# Shaping a nanobody against a Tenacibaculum DUF1493 protein

A phenylalanine sits near the end of a helix in the target, a DUF1493 family protein from Tenacibaculum. It belongs to a mostly helical site that mixes hydrophobic side chains with acidic and basic ones. The binder is a nanobody that meets this site through its loops CDR1, CDR2 and CDR3.

Target sequence (possibly one domain of the protein): METITNIEFIKFIESFSGNYNFVFTRSTLLENDLGITGDDGCDFIKEYAIVFSVDISEFLPSKYFYPEPSLWRSFRNIKIQPLTLGDLENGIIQGYLK

Starting nanobody: DVQLVESGGGLVHPGGSLRLSCAASGRTDSLKGMGWFRQAPGKDREFVAAIHLIIGHTYYADSVQGRFTISRDNDKNSVYLQMNSLKPEDTAVYYCAAAERVVSLREPGKYDYWGRGTQVTVSS

Backbone model:
């Protein structure tokens, strides 16, 4: 898989969640690999949009993050879409994330 | 741990200027963000300005945009708040805060360390 090469984006991720002992790739998953979920996921996307000037007006957090804080964390049948660092890198390049 | 000490507060007439300083000491190499909050008597603590120490991005409350400037000293673990065109409604205790992670620099609950505050009074 292609390695993330945008140094500012790497620094942003590490400033949000701390350092990791693996190399980020375009297929790295925000939730499963980086542990960024729920309200942290929403905060991450908001901060990402501010820092990189990305239009998130059509981005639906409920599509990608479990509702948090809520009792809904126990519902195993809620299906959310994966969100990769590649998706976010594309958002920086194109100026929007949906 | 990290210690934060604010300075530069005082009394100033409307339209005047003040420069607040926040000196960080201790394990400061872990800090990723710093910001300023303020609390007027009888009001909740509110966000004023912040700086992402790694990326350099700055954040401002709408009420201070264009009048206040946050900056940092690259050689020291210090941030500054230049406050211009001060108004009576800017009167408050100003608090410096620092965070080891940048999650949301506008939210006080996302900061790990706090200073004791410095009083700013804007009065005729």

All structures and outcomes here come from computational prediction, and none has been checked by experiment. Residues are numbered sequentially along each chain, without an antibody numbering scheme. Each mutant is built from and compared with the reference, the best design so far.

## Mutant 1: V103->R

With V103->R in CDR3, computed binding goes up. The valine lies against target F16 and D43. Arginine keeps the F16 contact, hydrogen-bonds to that residue's backbone and forms a salt bridge with target D40. Its long, positively charged side chain seems well suited to an aromatic ring with an acid nearby. This mutant becomes the reference.

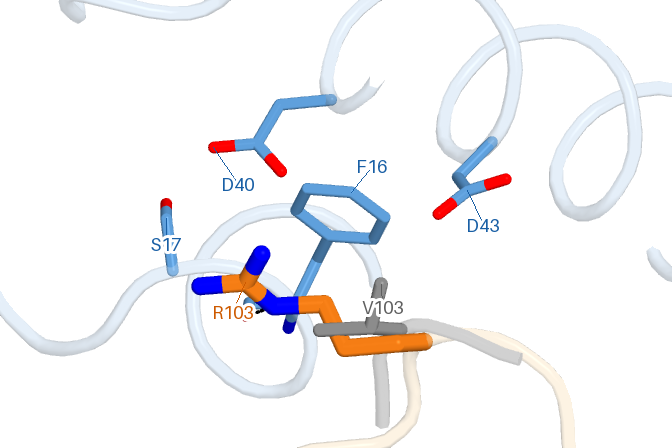
V103->R beside target F16, S17, D40 and D43, with the old side chain gray, the new one orange and target residues blue. In every panel, a dashed line is a polar contact in that particular model; the text goes by what most predictions agree on, which may be fewer bonds.

## Mutant 2: I54->E

The CDR2 mutant I54->E is predicted to bind more tightly. Isoleucine rests on target K11, whereas glutamate only grazes K11 and S15. Binder H57 also picks up contact with target I50. An acid near a lysine may be electrostatically favorable, although no salt bridge appears. E54 is carried forward.

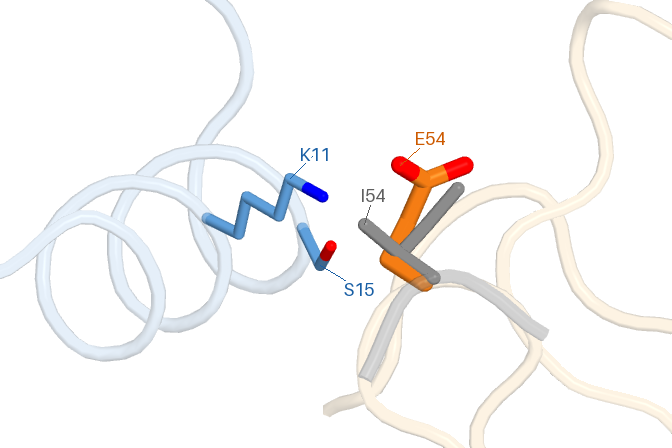
I54->E with target K11 and S15.

## Mutant 3: E54->L and E100->D

Combining E54->L in CDR2 with E100->D in CDR3 sends computed binding down. Old and new residues alike only brush the target, at K11 and S15 for position 54 and at S15 for position 100. Binder H52 gains a hydrogen bond to target S15. Losing the acid near K11 could matter, but the effects of the edits cannot be separated. Neither is kept.

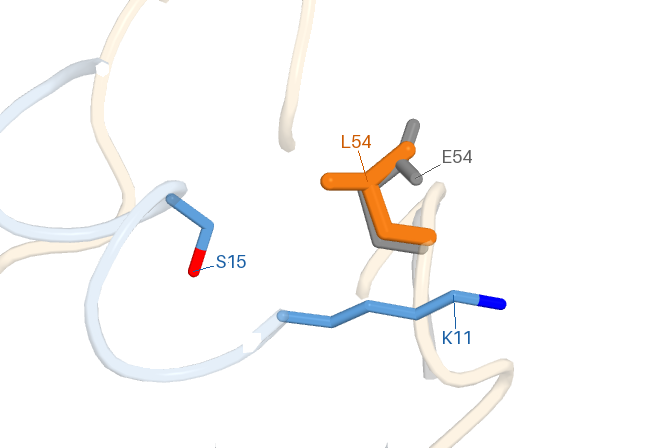
E54->L with target K11 and S15.

## Mutant 4: K32->T

K32->T in CDR1 is predicted to bind far more weakly. The lysine lies against target S15, but the threonine mutant cannot be placed on the target with confidence, so its contacts are unknown. Lysine's reach or charge may be needed here, and K32 stays.

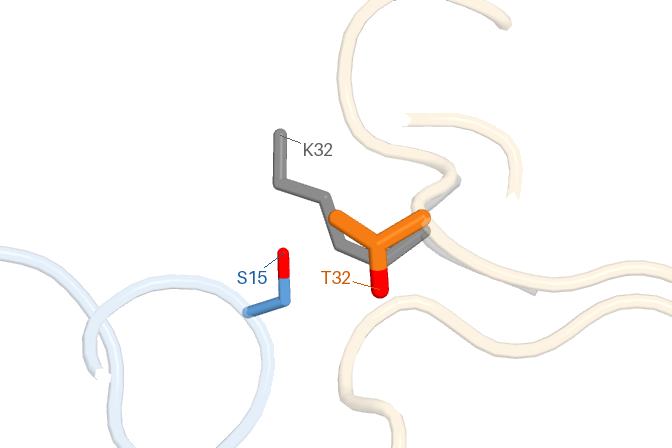
K32->T with target S15.

## Mutant 5: V102->T

Computed binding falls sharply with V102->T in CDR3. Both residues form a backbone-to-backbone hydrogen bond with target S15. Threonine also nestles against S15 and adds a hydrogen bond to its backbone, so the contacts do not explain the loss. One possibility is that a hydroxyl in place of a methyl is costly to shield from water here. Valine is retained.

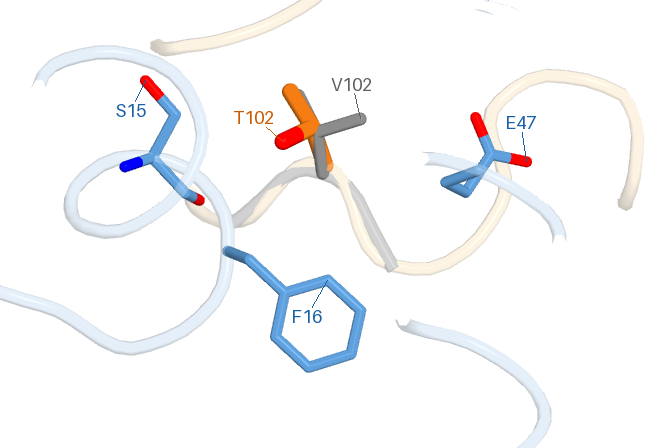
V102->T with target S15, F16 and E47.

## Mutant 6: R103->S

The R103->S mutant is predicted to bind more weakly. Serine still touches target F16, but the hydrogen bond to the F16 backbone and the salt bridge with target D40 disappear. A short, neutral side chain apparently cannot replace arginine's polar interactions. The reference is unchanged.

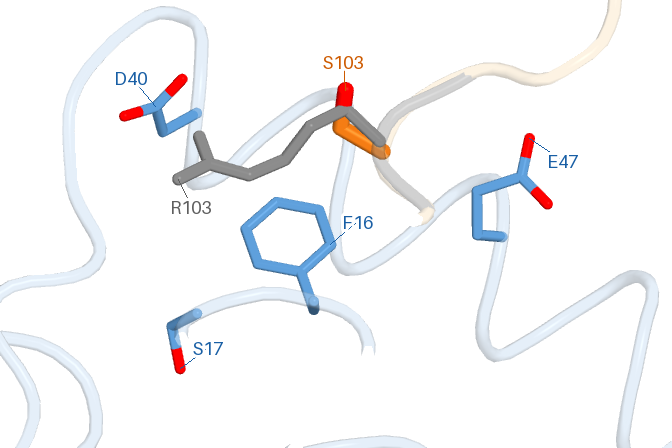
R103->S with target F16, S17, D40 and E47.

## Mutant 7: H57->K and Y59->F

Together, the CDR2 edits H57->K and Y59->F raise computed binding. Histidine lies against target I50 and V51. Lysine keeps the V51 contact, hydrogen-bonds to the V51 backbone and makes a salt bridge with target E8. At position 59, removing the hydroxyl costs a hydrogen bond to target E47, but the ring now covers V51 as well as I50.

Elsewhere, binder E54 settles against target K11, binder V102 meets target S15, and binder I55 trades target V51 for E8. A cation by an acid and a nonpolar ring on a hydrophobic patch both make chemical sense, though neither edit can be credited alone. Both enter the reference.

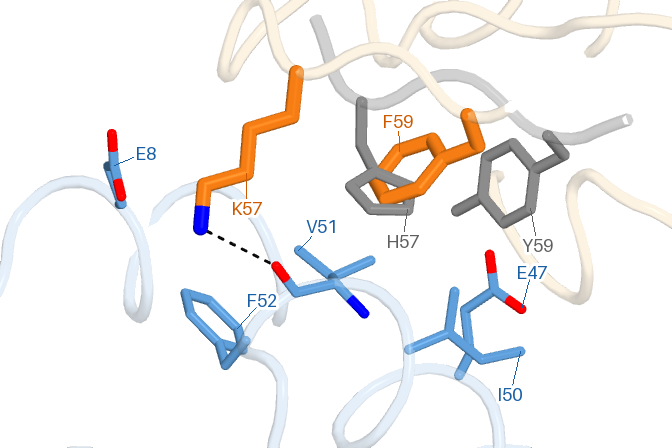
H57->K and Y59->F with target E8, E47, I50, V51 and F52.

## Mutant 8: V102->I

V102->I lowers computed binding. Isoleucine preserves valine's backbone hydrogen bond with target S15 and its contacts with target S15 and E47, so no lost interaction accounts for the result. Taken with the threonine mutant, this suggests a position sensitive to both size and polarity. V102 remains.

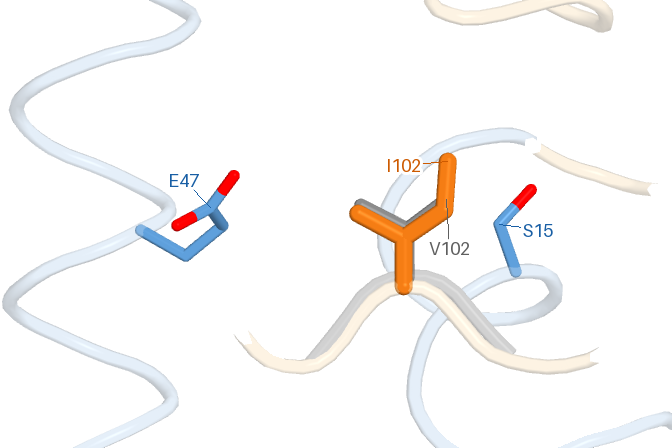
V102->I with target S15 and E47.

## Mutant 9: S104->T

With S104->T in CDR3, the nanobody is predicted to bind much more weakly. Serine only skims target E47, while threonine hydrogen-bonds to it and binder R106 gains a salt bridge to it. However, binder V102 loses its contact with E47, binder L105 loses its backbone hydrogen bond to E47, and binder K57 loses its salt bridge with target E8. The branched side chain may disturb how the loop sits. The edit is dropped.

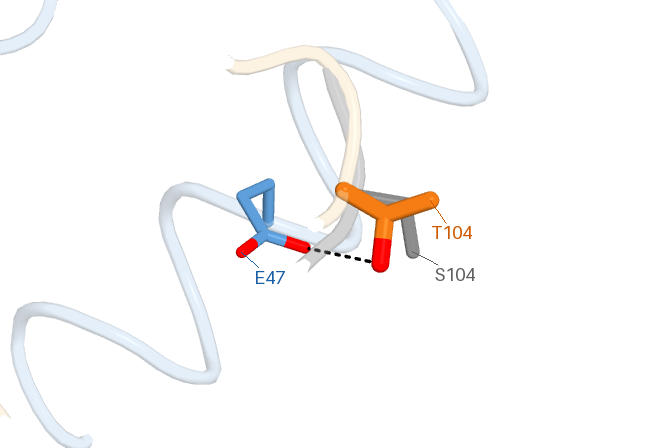
S104->T with target E47.

## Mutant 10: R103->W

R103->W brings a large fall in computed binding. Tryptophan touches target F16 but makes neither the hydrogen bond to its backbone nor the salt bridge with target D40. Binder K57 also loses its salt bridge with target E8, and binder R101 leaves target S17. The bulky ring may shift the wider interface, and arginine stays.

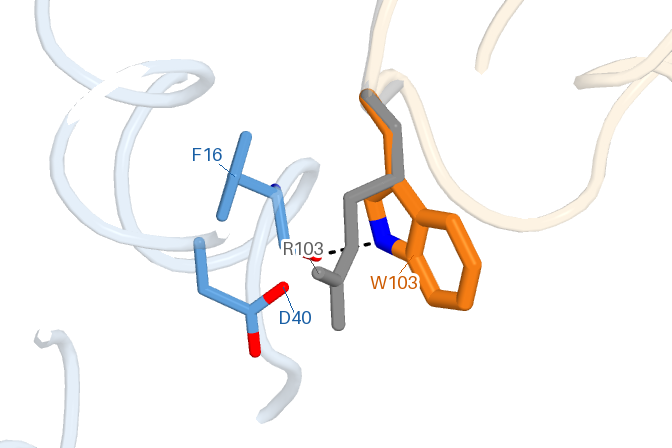
R103->W with target F16 and D40.

## Mutant 11: K57->N

Computed binding drops steeply for K57->N. Asparagine retains the hydrogen bond to the backbone of target V51, but gives up the close fit against V51 and the salt bridge with target E8. Lysine's length and charge therefore seem to matter beyond that hydrogen bond. K57 is kept.

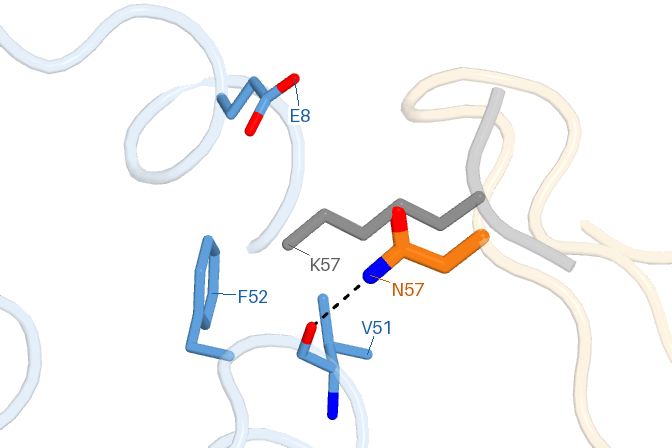
K57->N with target E8, V51 and F52.

## Mutant 12: R103->S and S104->G

The mutant carrying R103->S and S104->G is predicted to bind more weakly. S103 touches target F16 but lacks arginine's bonds to the F16 backbone and to target D40. Binder R101 takes over both, leaving target S17 to do so. G104 makes a backbone hydrogen bond to target E47, which serine only grazes. Since R103->S is unfavorable alone, it plausibly drives this loss despite the rearrangement. The pair is set aside.

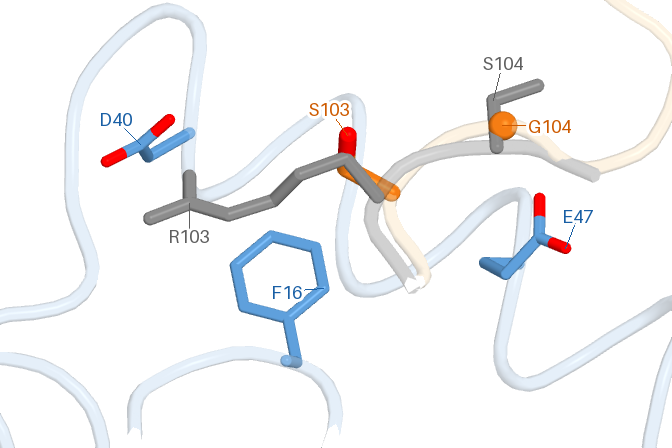
R103->S and S104->G with target F16, D40 and E47.

## Mutant 13: S104->G

On its own, S104->G sends computed binding up. Glycine, like serine, has only glancing contact with target E47. Binder L105 now rests against E47, while binder K57 loses its close fit against target V51. Removing the side chain may give CDR3 room or flexibility to settle, which would also fit the poor result with threonine. This mutant is the new reference.

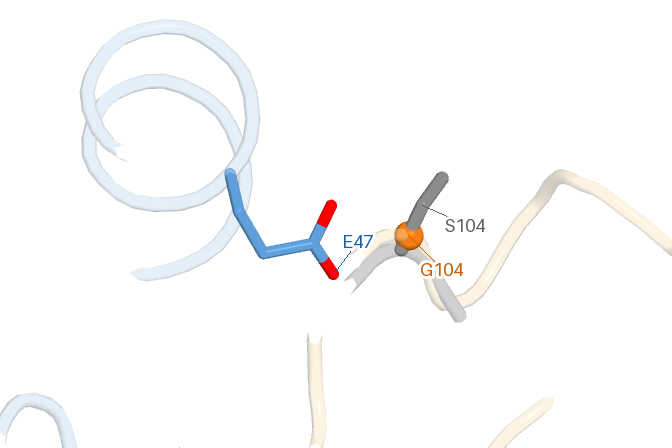
S104->G with target E47.

## Mutant 14: R101->Q

The CDR3 mutant R101->Q is predicted to bind far more weakly. Arginine lies along target F16 and S17, whereas the glutamine mutant yields no reliable model of the complex. The longer, charged side chain may help hold the loop at this helix end. R101 is retained.

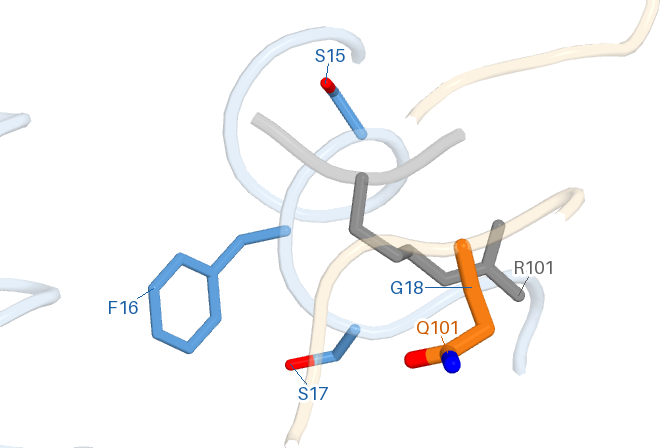
R101->Q with target S15, F16, S17 and G18.

## Mutant 15: E107->D

E107->D in CDR3 leaves computed binding about the same. Glutamate forms a salt bridge with target K46, while the shorter aspartate makes no consistent contact with the target. Binder L105 also stops resting against target E47. These interactions appear dispensable here, but with no gain the reference keeps E107.

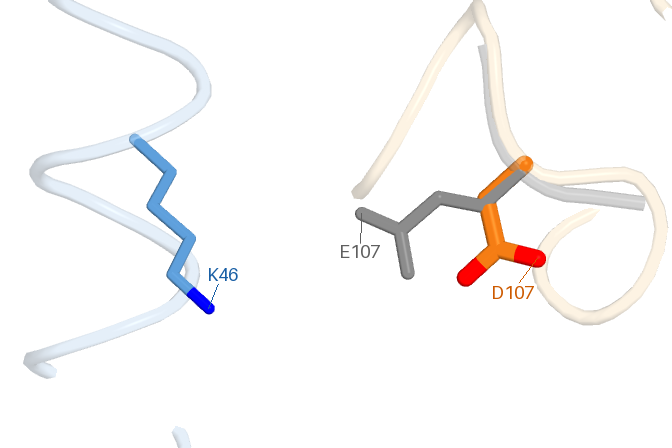
E107->D with target K46.

## Mutant 16: H52->R

With H52->R in CDR2, computed binding goes down a long way. Histidine sits at the margin of contact with target K11, F12 and S15, and the arginine mutant has no dependable placement. A longer, positive side chain might crowd this space or repel K11. H52 stays.

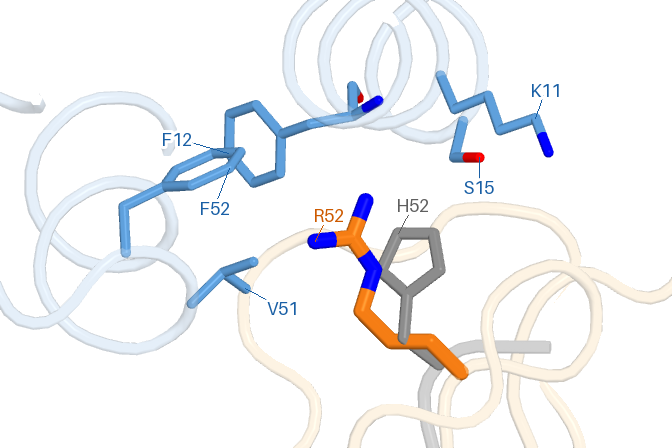
H52->R, laid onto the reference's pose, with target K11, F12, S15, V51 and F52.

## Mutant 17: E107->W

E107->W is predicted to bind much more weakly. Tryptophan loses the salt bridge with target K46 and finds no stable partner. Binder E54 also loses a backbone hydrogen bond to target K11, binder K57 its salt bridge with target E8, and binder V102 its contact with target E47. Because aspartate gives up the K46 bridge without penalty, the added bulk or lost negative charge is the likelier cause. The edit is discarded.

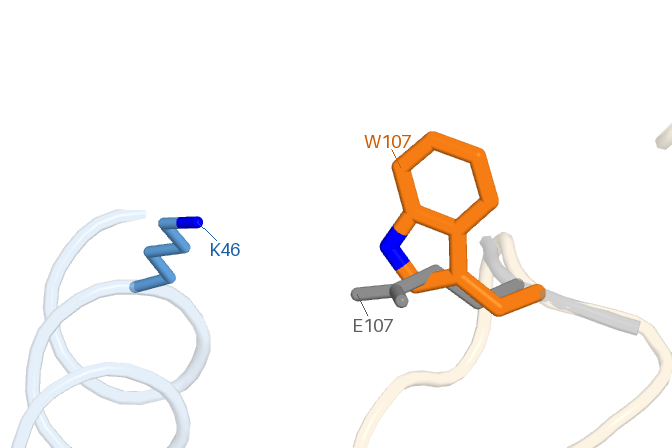
E107->W with target K46.

## Mutant 18: R103->M

Computed binding goes down with R103->M. Methionine lies against target F16 but lacks the hydrogen bond to its backbone and the salt bridge with target D40. Binder R101 picks up the hydrogen bond and leaves target S17. A long, flexible side chain seems insufficient without arginine's charged tip, so R103 remains.

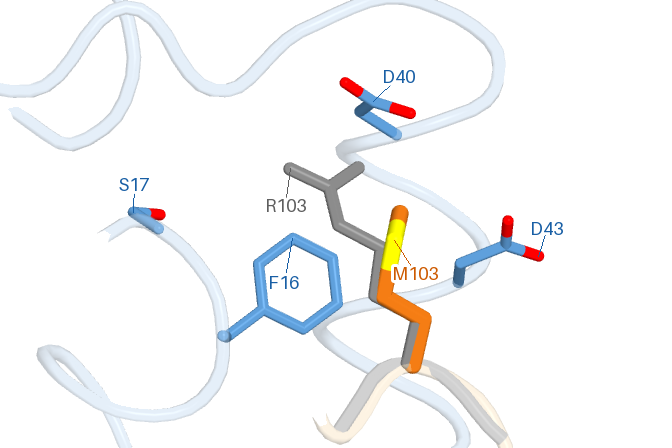
R103->M with target F16, S17, D40 and D43.

## The resulting design

The best design is mutant 13, which carries I54->E, H57->K, Y59->F, V103->R and S104->G. It is predicted to bind far more tightly than the starting nanobody, and its interface is modelled with confidence.

Final sequence: DVQLVESGGGLVHPGGSLRLSCAASGRTDSLKGMGWFRQAPGKDREFVAAIHLEIGKTFYADSVQGRFTISRDNDKNSVYLQMNSLKPEDTAVYYCAAAERVRGLREPGKYDYWGRGTQVTVSS

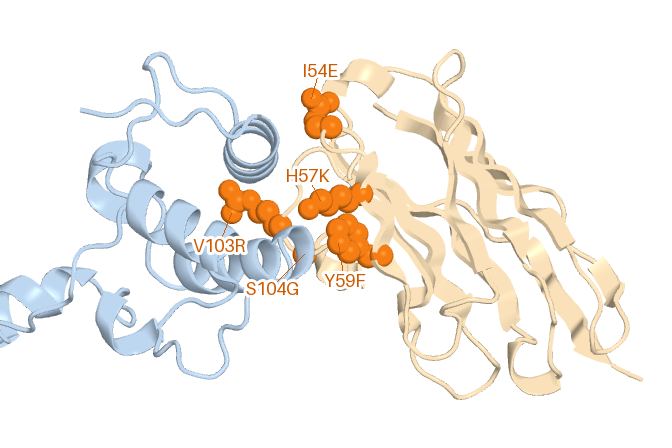
The whole final complex, with the target pale blue, the binder pale orange and side chains that differ from the start as orange spheres.

## What this target wants from a binder

The predictions favor a CDR3 that holds the helix end at target S15, F16 and S17. That means arginine at binder position 101, a compact, nonpolar valine at 102, and an arginine at 103 that reaches both the F16 backbone and target D40. Glycine is preferred at 104, beside the L105 that meets target E47. Binder K110 pairs with target D43, though it is never varied, and either acid serves at 107.

In CDR2, the predictions favor glutamate at 54 near target K11 and lysine at 57 for target E8 and the V51 backbone. Hydrophobic side chains complete the fit, with binder I55 against target E8 and F12, and binder F59, introduced only alongside K57, over target I50 and V51. In CDR1, lysine is favored at 32, next to target S15.

The predictions disfavor shorter, neutral replacements for binder K32, K57, R101 and R103, as well as arginine at 52, isoleucine at 102 and tryptophan at 103 or 107. They also warn against adding a hydrogen bond for its own sake, since threonine at 102 or 104 gains one while computed binding falls sharply.